# Reviewing a minibinder for the Pescadillo BRCT domain

The site on the BRCT domain of the Pescadillo homolog from Debaryomyces hansenii posed a problem of mixed chemistry. A helix presented hydrophobic side chains, with acidic residues at one end and a serine and loop backbone at the other. A binder had to cover the greasy surface without stripping water from polar groups it could not pair with.

Target sequence: PTSTLLSKFIFYVGREVPLDILEFCILSCGGSIISEIALDELQLNQPEEYKKLDLSNITHQIVDRPTVASKVAGRTYVQPQWVFDCLNKSELLPVSQYAP

Starting minibinder, 88 residues: SEPREEVIARLRAAGREDFVFLLNLAFEAAEAAPARSKEYRRKVKRAARRVFNLMLDAIAEAEGGGMPGSAREKYTKMFEKEVLSHFN

This is the structural model for those sequences.
Amino acid sequence: PTSTLLSKFIFYVGREVPLDILEFCILSCGGSIISEIALDELQLNQPEEYKKLDLSNITHQIVDRPTVASKVAGRTYVQPQWVFDCLNKSELLPVSQYAP
Amino acid sequence: SEPREEVIARLRAAGREDFVFLLNLAFEAAEAAPARSKEYRRKVKRAARRVFNLMLDAIAEAEGGGMPGSAREKYTKMFEKEVLSHFN
């Protein structure tokens, strides 16, 4: 079912990506989301809480730019369109055509 | 409900089938909400409210005259009752 389509995934969403609709889509389909902007705010406002974060469980990083400077091993890098297309088809599409 | 169908029809007339899909997704998410954690429900509720307001803004923009406050209130009450309440 669509409501659990993304339930195994934890998405890290870059600053350049418009968040409103994407967050709703990911959450509505059971996924988890971490925003780079929210982490920037946490680092600024609560640096000790920021230091405690474990980001090793992120499965996907959503990017909307042509290059990614330093990829983290274990993360699948995809454009936002991958999420939207998966939802439209109610299935997980191969990521290869959505790489930055 | 009649207000739900009105919103759908107005989004389609605005050429926003993308928002029609998202509105239907919100109703599906509401059906799944009881099995979810309190923190999940809080986050989805907030995100859904934001996106619904974008839908109403898109209708108002496409129709050129804005949306009367009474119509906006009617649709918001529908969305609160039929979708957002499931995330409480």

All structures and binding effects described here were computed, and none was measured.

The binder met the site with helices 2 and 3. Its L22, L25, A26, A47, A48 and V51 surrounded target F24, with L22 and V51 also reaching target I21. Binder L25 and A29 lay against target S28, binder Y40 and V44 against target L27, and binder F21 against target L87 and N88. Binder R36 and Y40 hydrogen-bonded to the backbone of target S3 and L27, respectively, and binder R50 formed a salt bridge with target D20.

## F19D and A47T

The mutant carrying F19D and A47T was predicted to bind much more weakly than the starting design and was dropped. On helix 2, binder F19 had grazed target I21, whereas aspartate made no lasting contact. On helix 3, threonine kept alanine's contact with target F24 and added target E23, which also gained a salt bridge from binder R46. Either the lost aromatic ring or the branched side chain beside target F24 could have outweighed these gains.

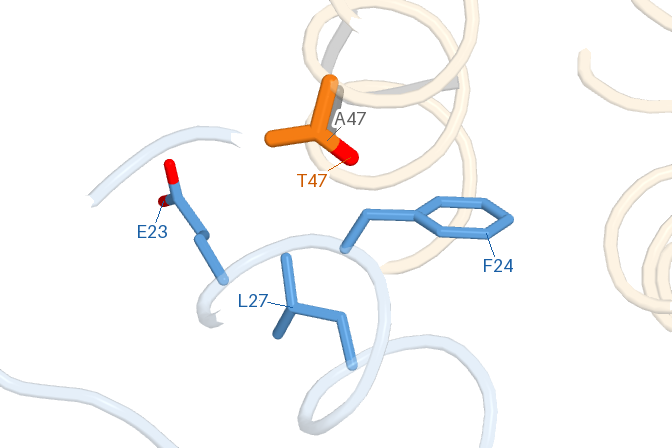
Binder A47T near target E23, F24 and L27, with the old side chain in gray, the new one in orange and target residues in blue. In every panel, a dashed line is a polar contact in that particular model; the text follows the consensus of the predictions, so the two can differ.

## A48L and V51N

Together, A48L and V51N were predicted to diminish binding greatly, and neither was kept. Both original helix 3 residues had rested on target F24, and V51 also on target I21. The mutant could not be placed reliably on the target, so its contacts were unknown. Leucine may have crowded the ring, or asparagine may have put an unpaired amide into a hydrophobic patch.

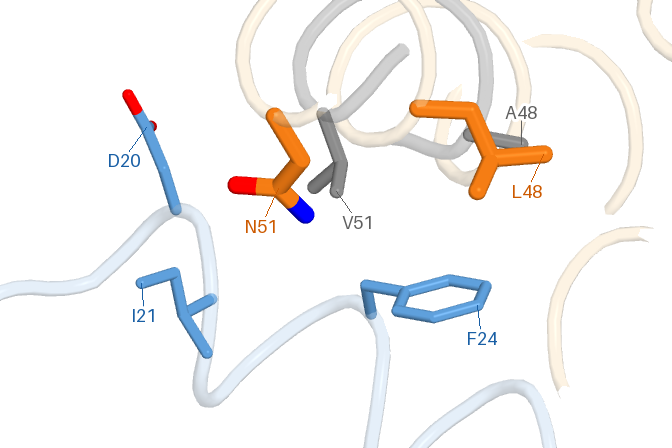
Binder A48L and V51N with target D20, I21 and F24.

## A32R

Predicted binding was essentially unchanged by A32R, so the starting design stayed. Alanine on helix 2 had only brushed target S3. Arginine lay against that serine and hydrogen-bonded to it, while binder L54 gained contact with target I21. A hydrogen bond at the rim competes with water and restrains a flexible side chain, which may explain the lack of benefit.

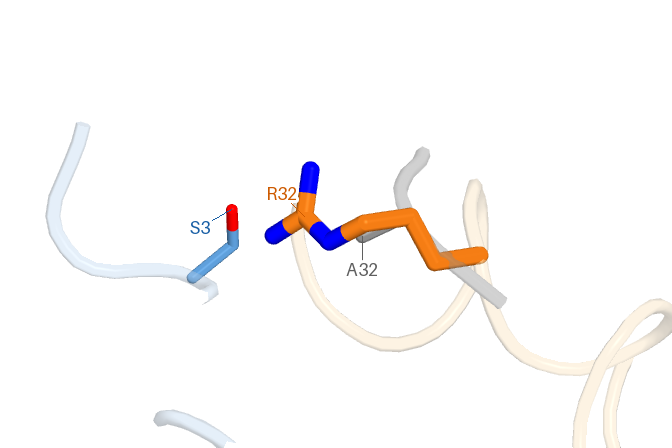
Binder A32R beside target S3.

## V44T and M78F

Combining V44T with M78F improved predicted binding, and this mutant became the best design so far. Threonine, similar in shape to valine but bearing a hydroxyl, preserved the contact between helix 3 and target L27. Binder position 78, on helix 4, had no persistent target contact with either side chain. The contacts did not explain the gain, and neither substitution could be credited alone.

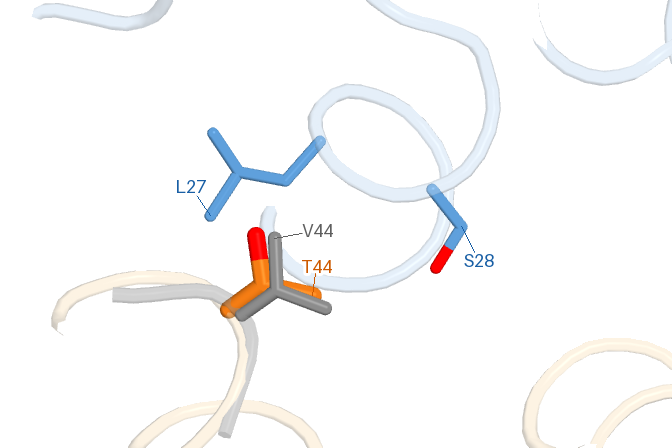
Binder V44T near target L27 and S28.

## L22W and L25I

With L22W and L25I on helix 2, predicted binding was sharply reduced, and both leucines were retained. Tryptophan kept the contacts of binder L22 with target I21 and F24 and added target C25. Isoleucine, however, left target F24, C25 and S28 for target T2 and L87. Binder F21 and E28 picked up target N88 and S3, respectively. The bulky indole or the altered branching may have shifted the helix, trading central packing for peripheral contacts.

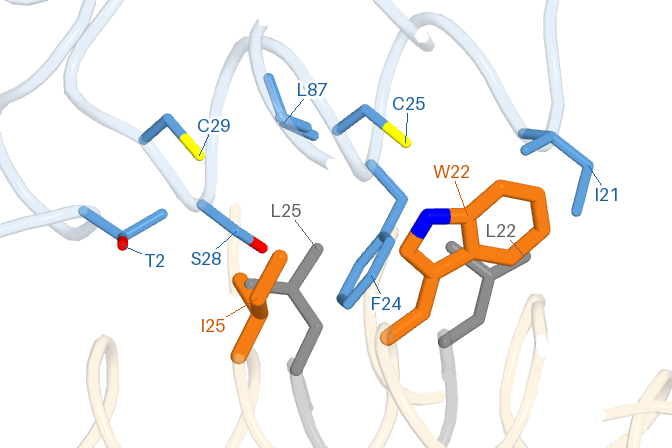
Binder L22W and L25I among target T2, I21, F24, C25, S28 and L87.

## A47M

The A47M substitution was predicted to diminish binding severely and was discarded. Methionine touched target E23 and F24, as alanine did in the best design so far. Binder R50 lost the salt bridge it made with target E23 in that design, although binder F21 gained target N88. Helix 3 probably passed too close to the target here to accommodate a long side chain without disturbing its neighbors.

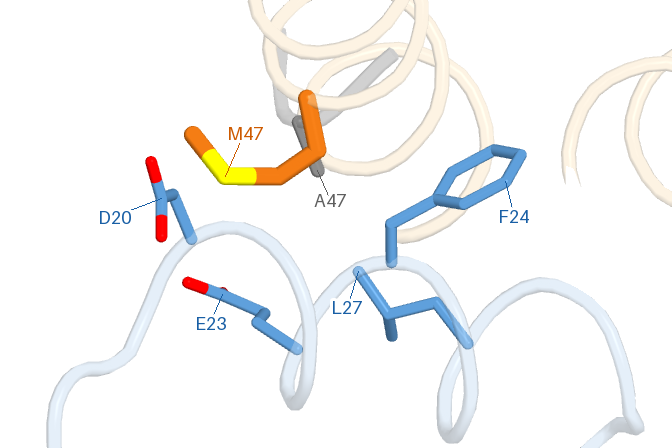
Binder A47M with target D20, E23, F24 and L27.

## L54M

The L54M mutant was predicted to bind more tightly and became the best design so far. Leucine on helix 3 had barely reached target D20 and I21, whereas methionine settled against I21. Its longer, unbranched side chain plausibly bridged a gap and extended the hydrophobic cover toward the acidic end of the site.

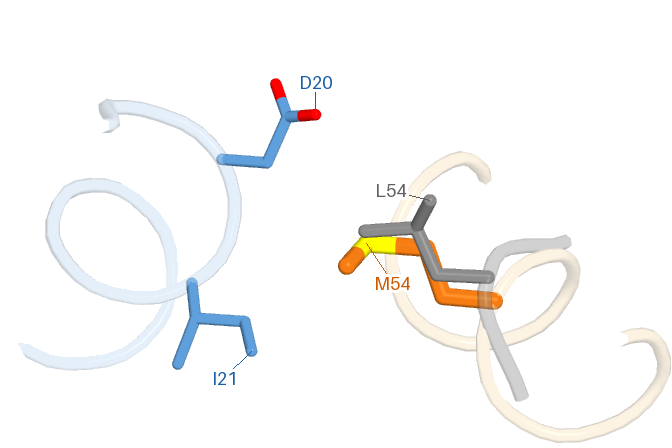
Binder L54M beside target D20 and I21.

## A29E

Predicted binding was greatly reduced by A29E, which was not carried forward. Alanine on helix 2 had sat directly against target S28, and with glutamate there was no dependable model of the complex. A likely reason was that a space suited to a methyl group could neither fit a carboxylate nor keep it hydrated.

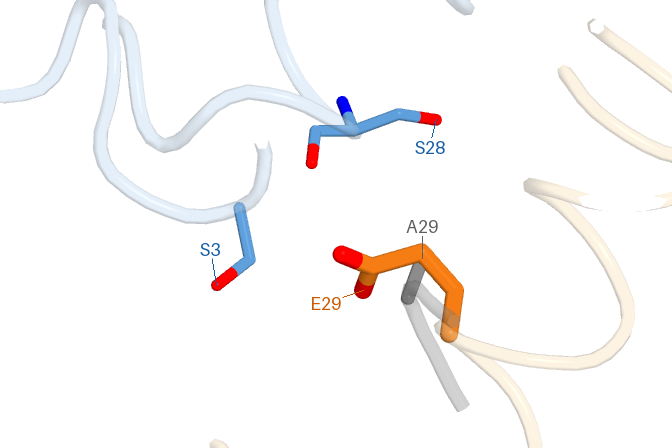
Binder A29E near target S3 and S28.

## L25A

L25A was predicted to diminish binding, so leucine stayed. It had spanned target F24, C25 and S28, while alanine only skimmed F24 and S28. Binder L22 and V51 also lost their hold on target I21, suggesting that the leucine helped seat the wider hydrophobic patch. A new hydrogen bond from binder E28 to target T2 evidently did not compensate.

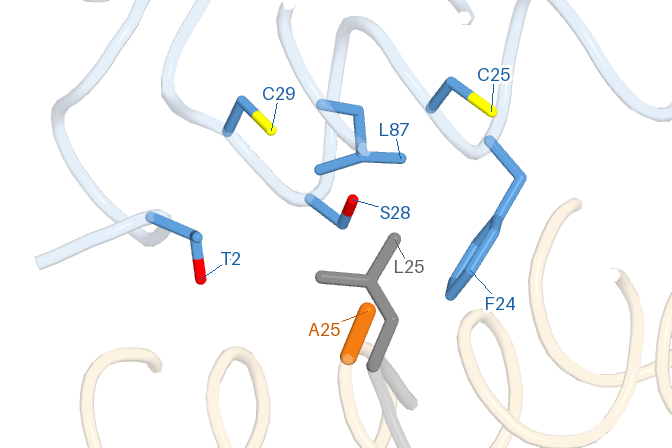
Binder L25A with target T2, F24, C25 and S28.

## A32T and M54K

The mutant combining A32T and M54K was predicted to bind more weakly and was set aside. Threonine, like alanine, made only glancing contact with target S3. Lysine gave up methionine's packing on target I21 to lie against target D20 in a salt bridge. An exposed ion pair may have been worth less than the hydrophobic contact it replaced, though threonine, a poorer helix former than alanine, could also have contributed.

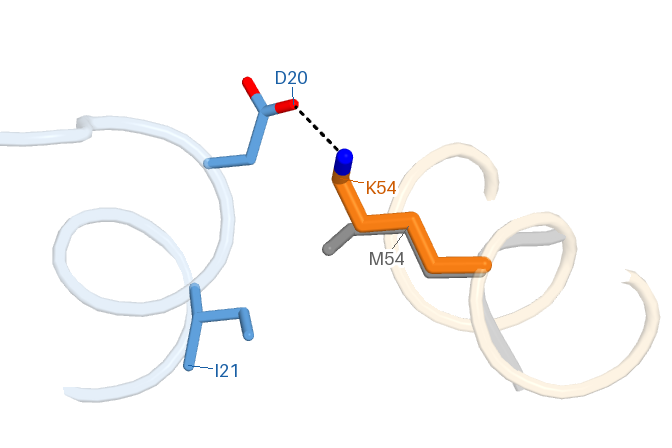
Binder M54K beside target D20 and I21.

## T44V and F78M

Reverting two earlier substitutions with T44V and F78M reduced predicted binding, so binder T44 and F78 remained. Position 44 touched target L27 either way, and position 78 again had no stable target contact. The result supported the value of the pair with binder M54 present, but did not reveal which member mattered or why.

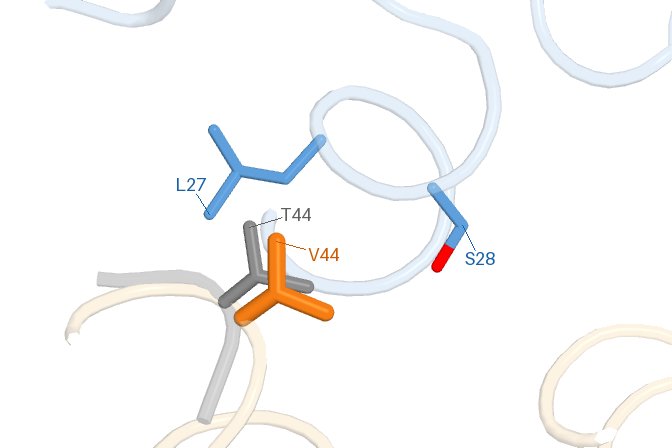
Binder T44V near target L27 and S28.

## F21V

F21V left predicted binding about the same and was not adopted. Phenylalanine on helix 2 had leaned on target L87 and N88, while valine scarcely reached N88. Binder L25 gained contact with target L87, perhaps covering part of the loss. The aromatic ring appeared dispensable at this edge of the interface.

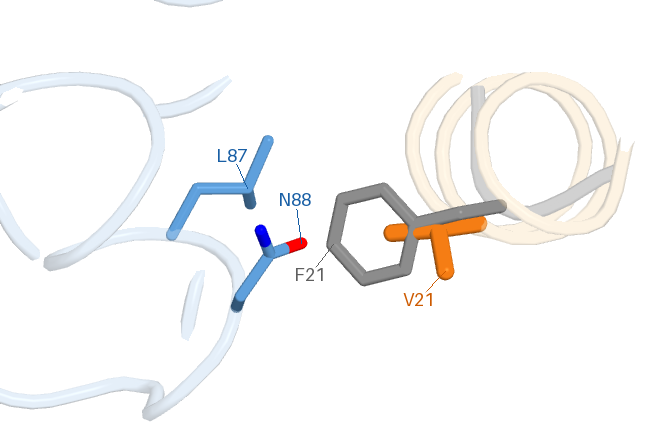
Binder F21V beside target L87 and N88.

## R36A

The R36A mutant was predicted to bind more weakly, and arginine was kept. From its binder loop, arginine had hydrogen-bonded to the backbone of target S3, whereas alanine made no sustained contact. Binder M54 gained target D20, but this apparently did not replace an attachment at the other end of the interface.

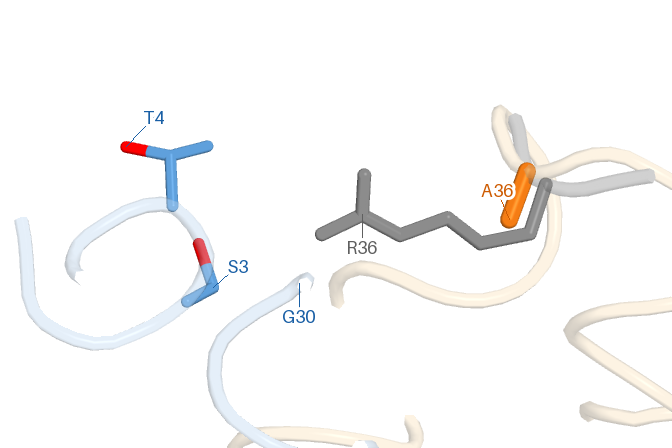
Binder R36A with target S3, T4 and G30.

## A32G

Predicted binding was reduced by A32G, which was dropped. Glycine lost the faint contact that alanine had made with target S3. So small a change hardly explained the result, and the cost may instead have come from glycine's flexibility loosening binder helix 2.

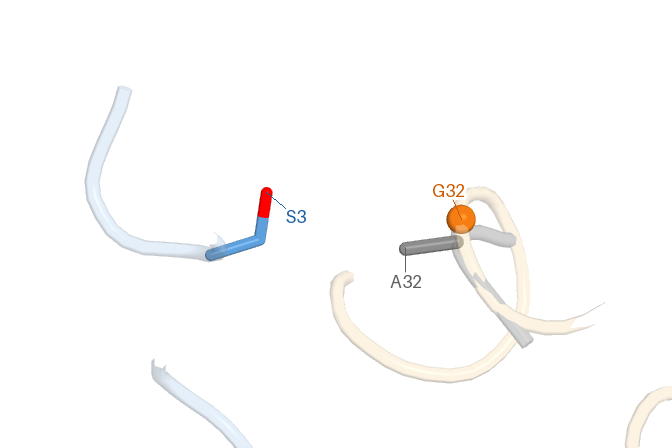
Binder A32G beside target S3.

## E28D and R36W

With E28D and R36W together, predicted binding was roughly unchanged, and the best design so far stood. The shorter aspartate lost glutamate's light touch on target T2. Tryptophan exchanged arginine's hydrogen bond to the target S3 backbone for packing against target S28, and binder Y40 gained target G31. A large side chain in this loop might therefore serve through packing as well as hydrogen bonding, although the substitutions were not tested separately.

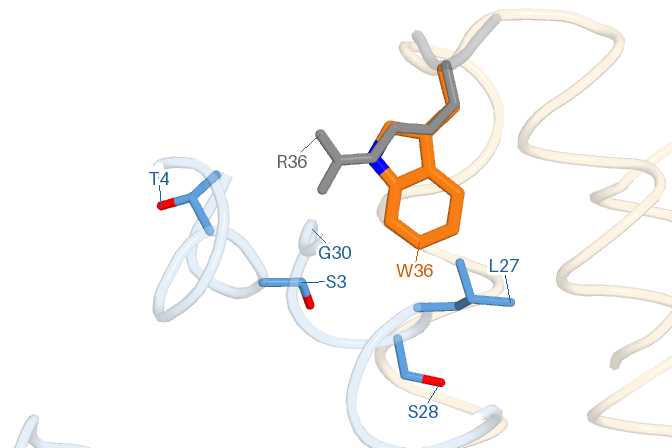
Binder R36W near target S3, L27, S28 and G30.

## L25Y

The L25Y mutant was predicted to bind far more weakly and was rejected. Like isoleucine earlier, tyrosine abandoned target F24, C25 and S28 for target T2 and L87, while binder M54 gained target D20. The rigid phenol ring probably could not fit the space that leucine filled, and it fared worse than simply trimming the side chain to alanine.

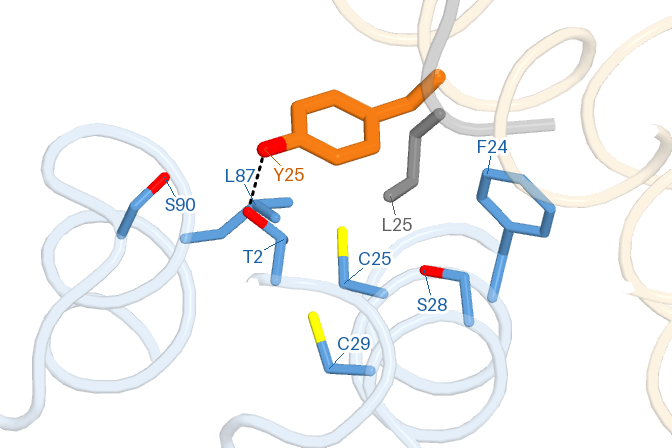
Binder L25Y among target T2, F24, C25, S28 and L87.

## Y40H

Y40H was predicted to boost binding and was carried into the best design so far. Histidine on helix 3 kept tyrosine's packing against target L27, but its hydrogen bond went to the backbone of target G31 instead of L27. Binder R36 added a hydrogen bond to the target S28 backbone, and binder K43 came against target L27. The smaller polar ring may have let this end of the binder sit closer to the exposed backbone where the target helix ended.

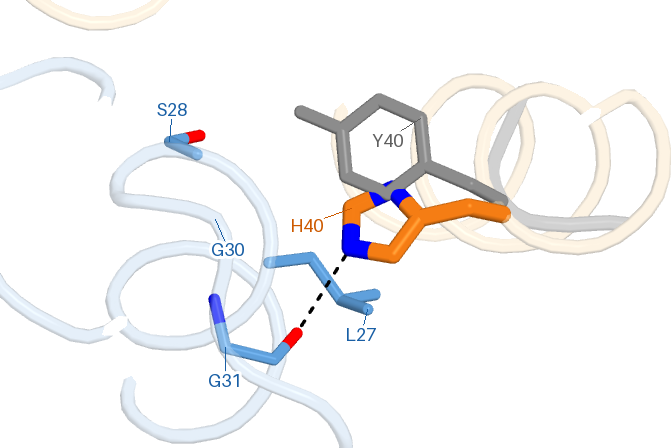
Binder Y40H with target L27, S28, G30 and G31.

## T44L

T44L made no appreciable difference to predicted binding, so threonine stayed. Leucine reached target F24 as well as L27. Meanwhile, binder H40 switched its backbone hydrogen bond from target G31 to L27, and binder K43 lost its packing on that leucine. The gains and losses may have cancelled, and a hydroxyl at binder position 44 did not appear essential.

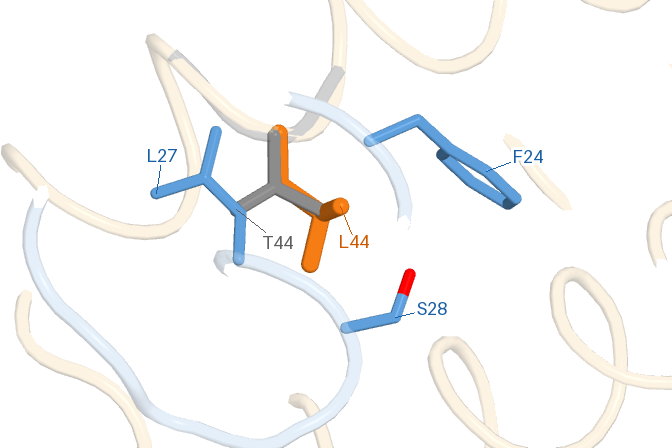
Binder T44L near target F24, L27 and S28.

## L22V and A47L

Pairing L22V with A47L was predicted to diminish binding greatly, and neither was kept. Valine retained target F24 but lost target I21, while leucine at binder position 47 touched target E23 in addition to F24. Binder F19 and F21 gained target I21 and N88, respectively, binder T44 lost target L27, and the hydrogen bond from binder H40 moved from target G31 to L27. This rearrangement was consistent with crowding at position 47, as inferred for A47M, though the shorter valine may have shared the blame.

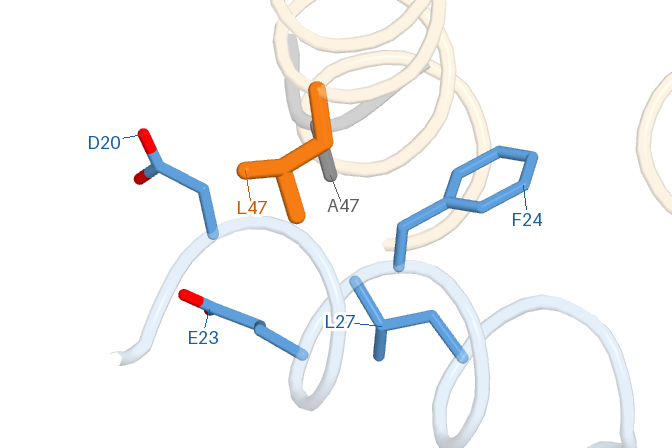
Binder A47L with target D20, E23, F24 and L27.

## The final design and what this target favored

The best design overall carried V44T, M78F, L54M and Y40H. It was predicted to bind much more tightly than the starting design, and its interface was modelled with confidence.

Final sequence: SEPREEVIARLRAAGREDFVFLLNLAFEAAEAAPARSKEHRRKTKRAARRVFNMMLDAIAEAEGGGMPGSAREKYTKFFEKEVLSHFN

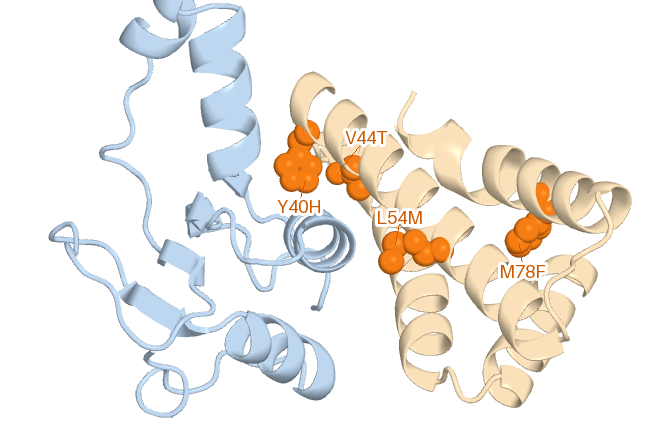
The final complex, with the target in pale blue, the binder in pale orange and the side chains that differ from the start as orange spheres.

The predictions favored a close hydrophobic fit around target F24 and I21, supplied by binder L22, L25, A26, A47, A48 and V51 and extended by methionine at position 54. Single substitutions made the clearest case for leucine at binder position 25 and for alanine at positions 29 and 47, facing target S28 and F24. Support for binder L22, A48 and V51 came only from paired substitutions, and A26 was never varied.

Around target L27 and the adjoining backbone, the models preferred histidine to tyrosine at binder position 40, along with a side chain at position 36 long enough to reach the target. Binder T44 and F78 were favored as a pair, with leucine also tolerated at 44. Binder R50 supplied a positive charge opposite target D20, though its contribution was not tested. The rim allowed some freedom, accepting valine at binder position 21 and arginine at 32.

The predictions argued against added bulk at binder position 47, glutamate at 29, shrinking or enlarging L25, glycine at 32 and alanine at 36. Mutants that gained a peripheral hydrogen bond or salt bridge while losing hydrophobic contact with target I21 or F24 were predicted to bind more weakly, so the fit around those residues came first.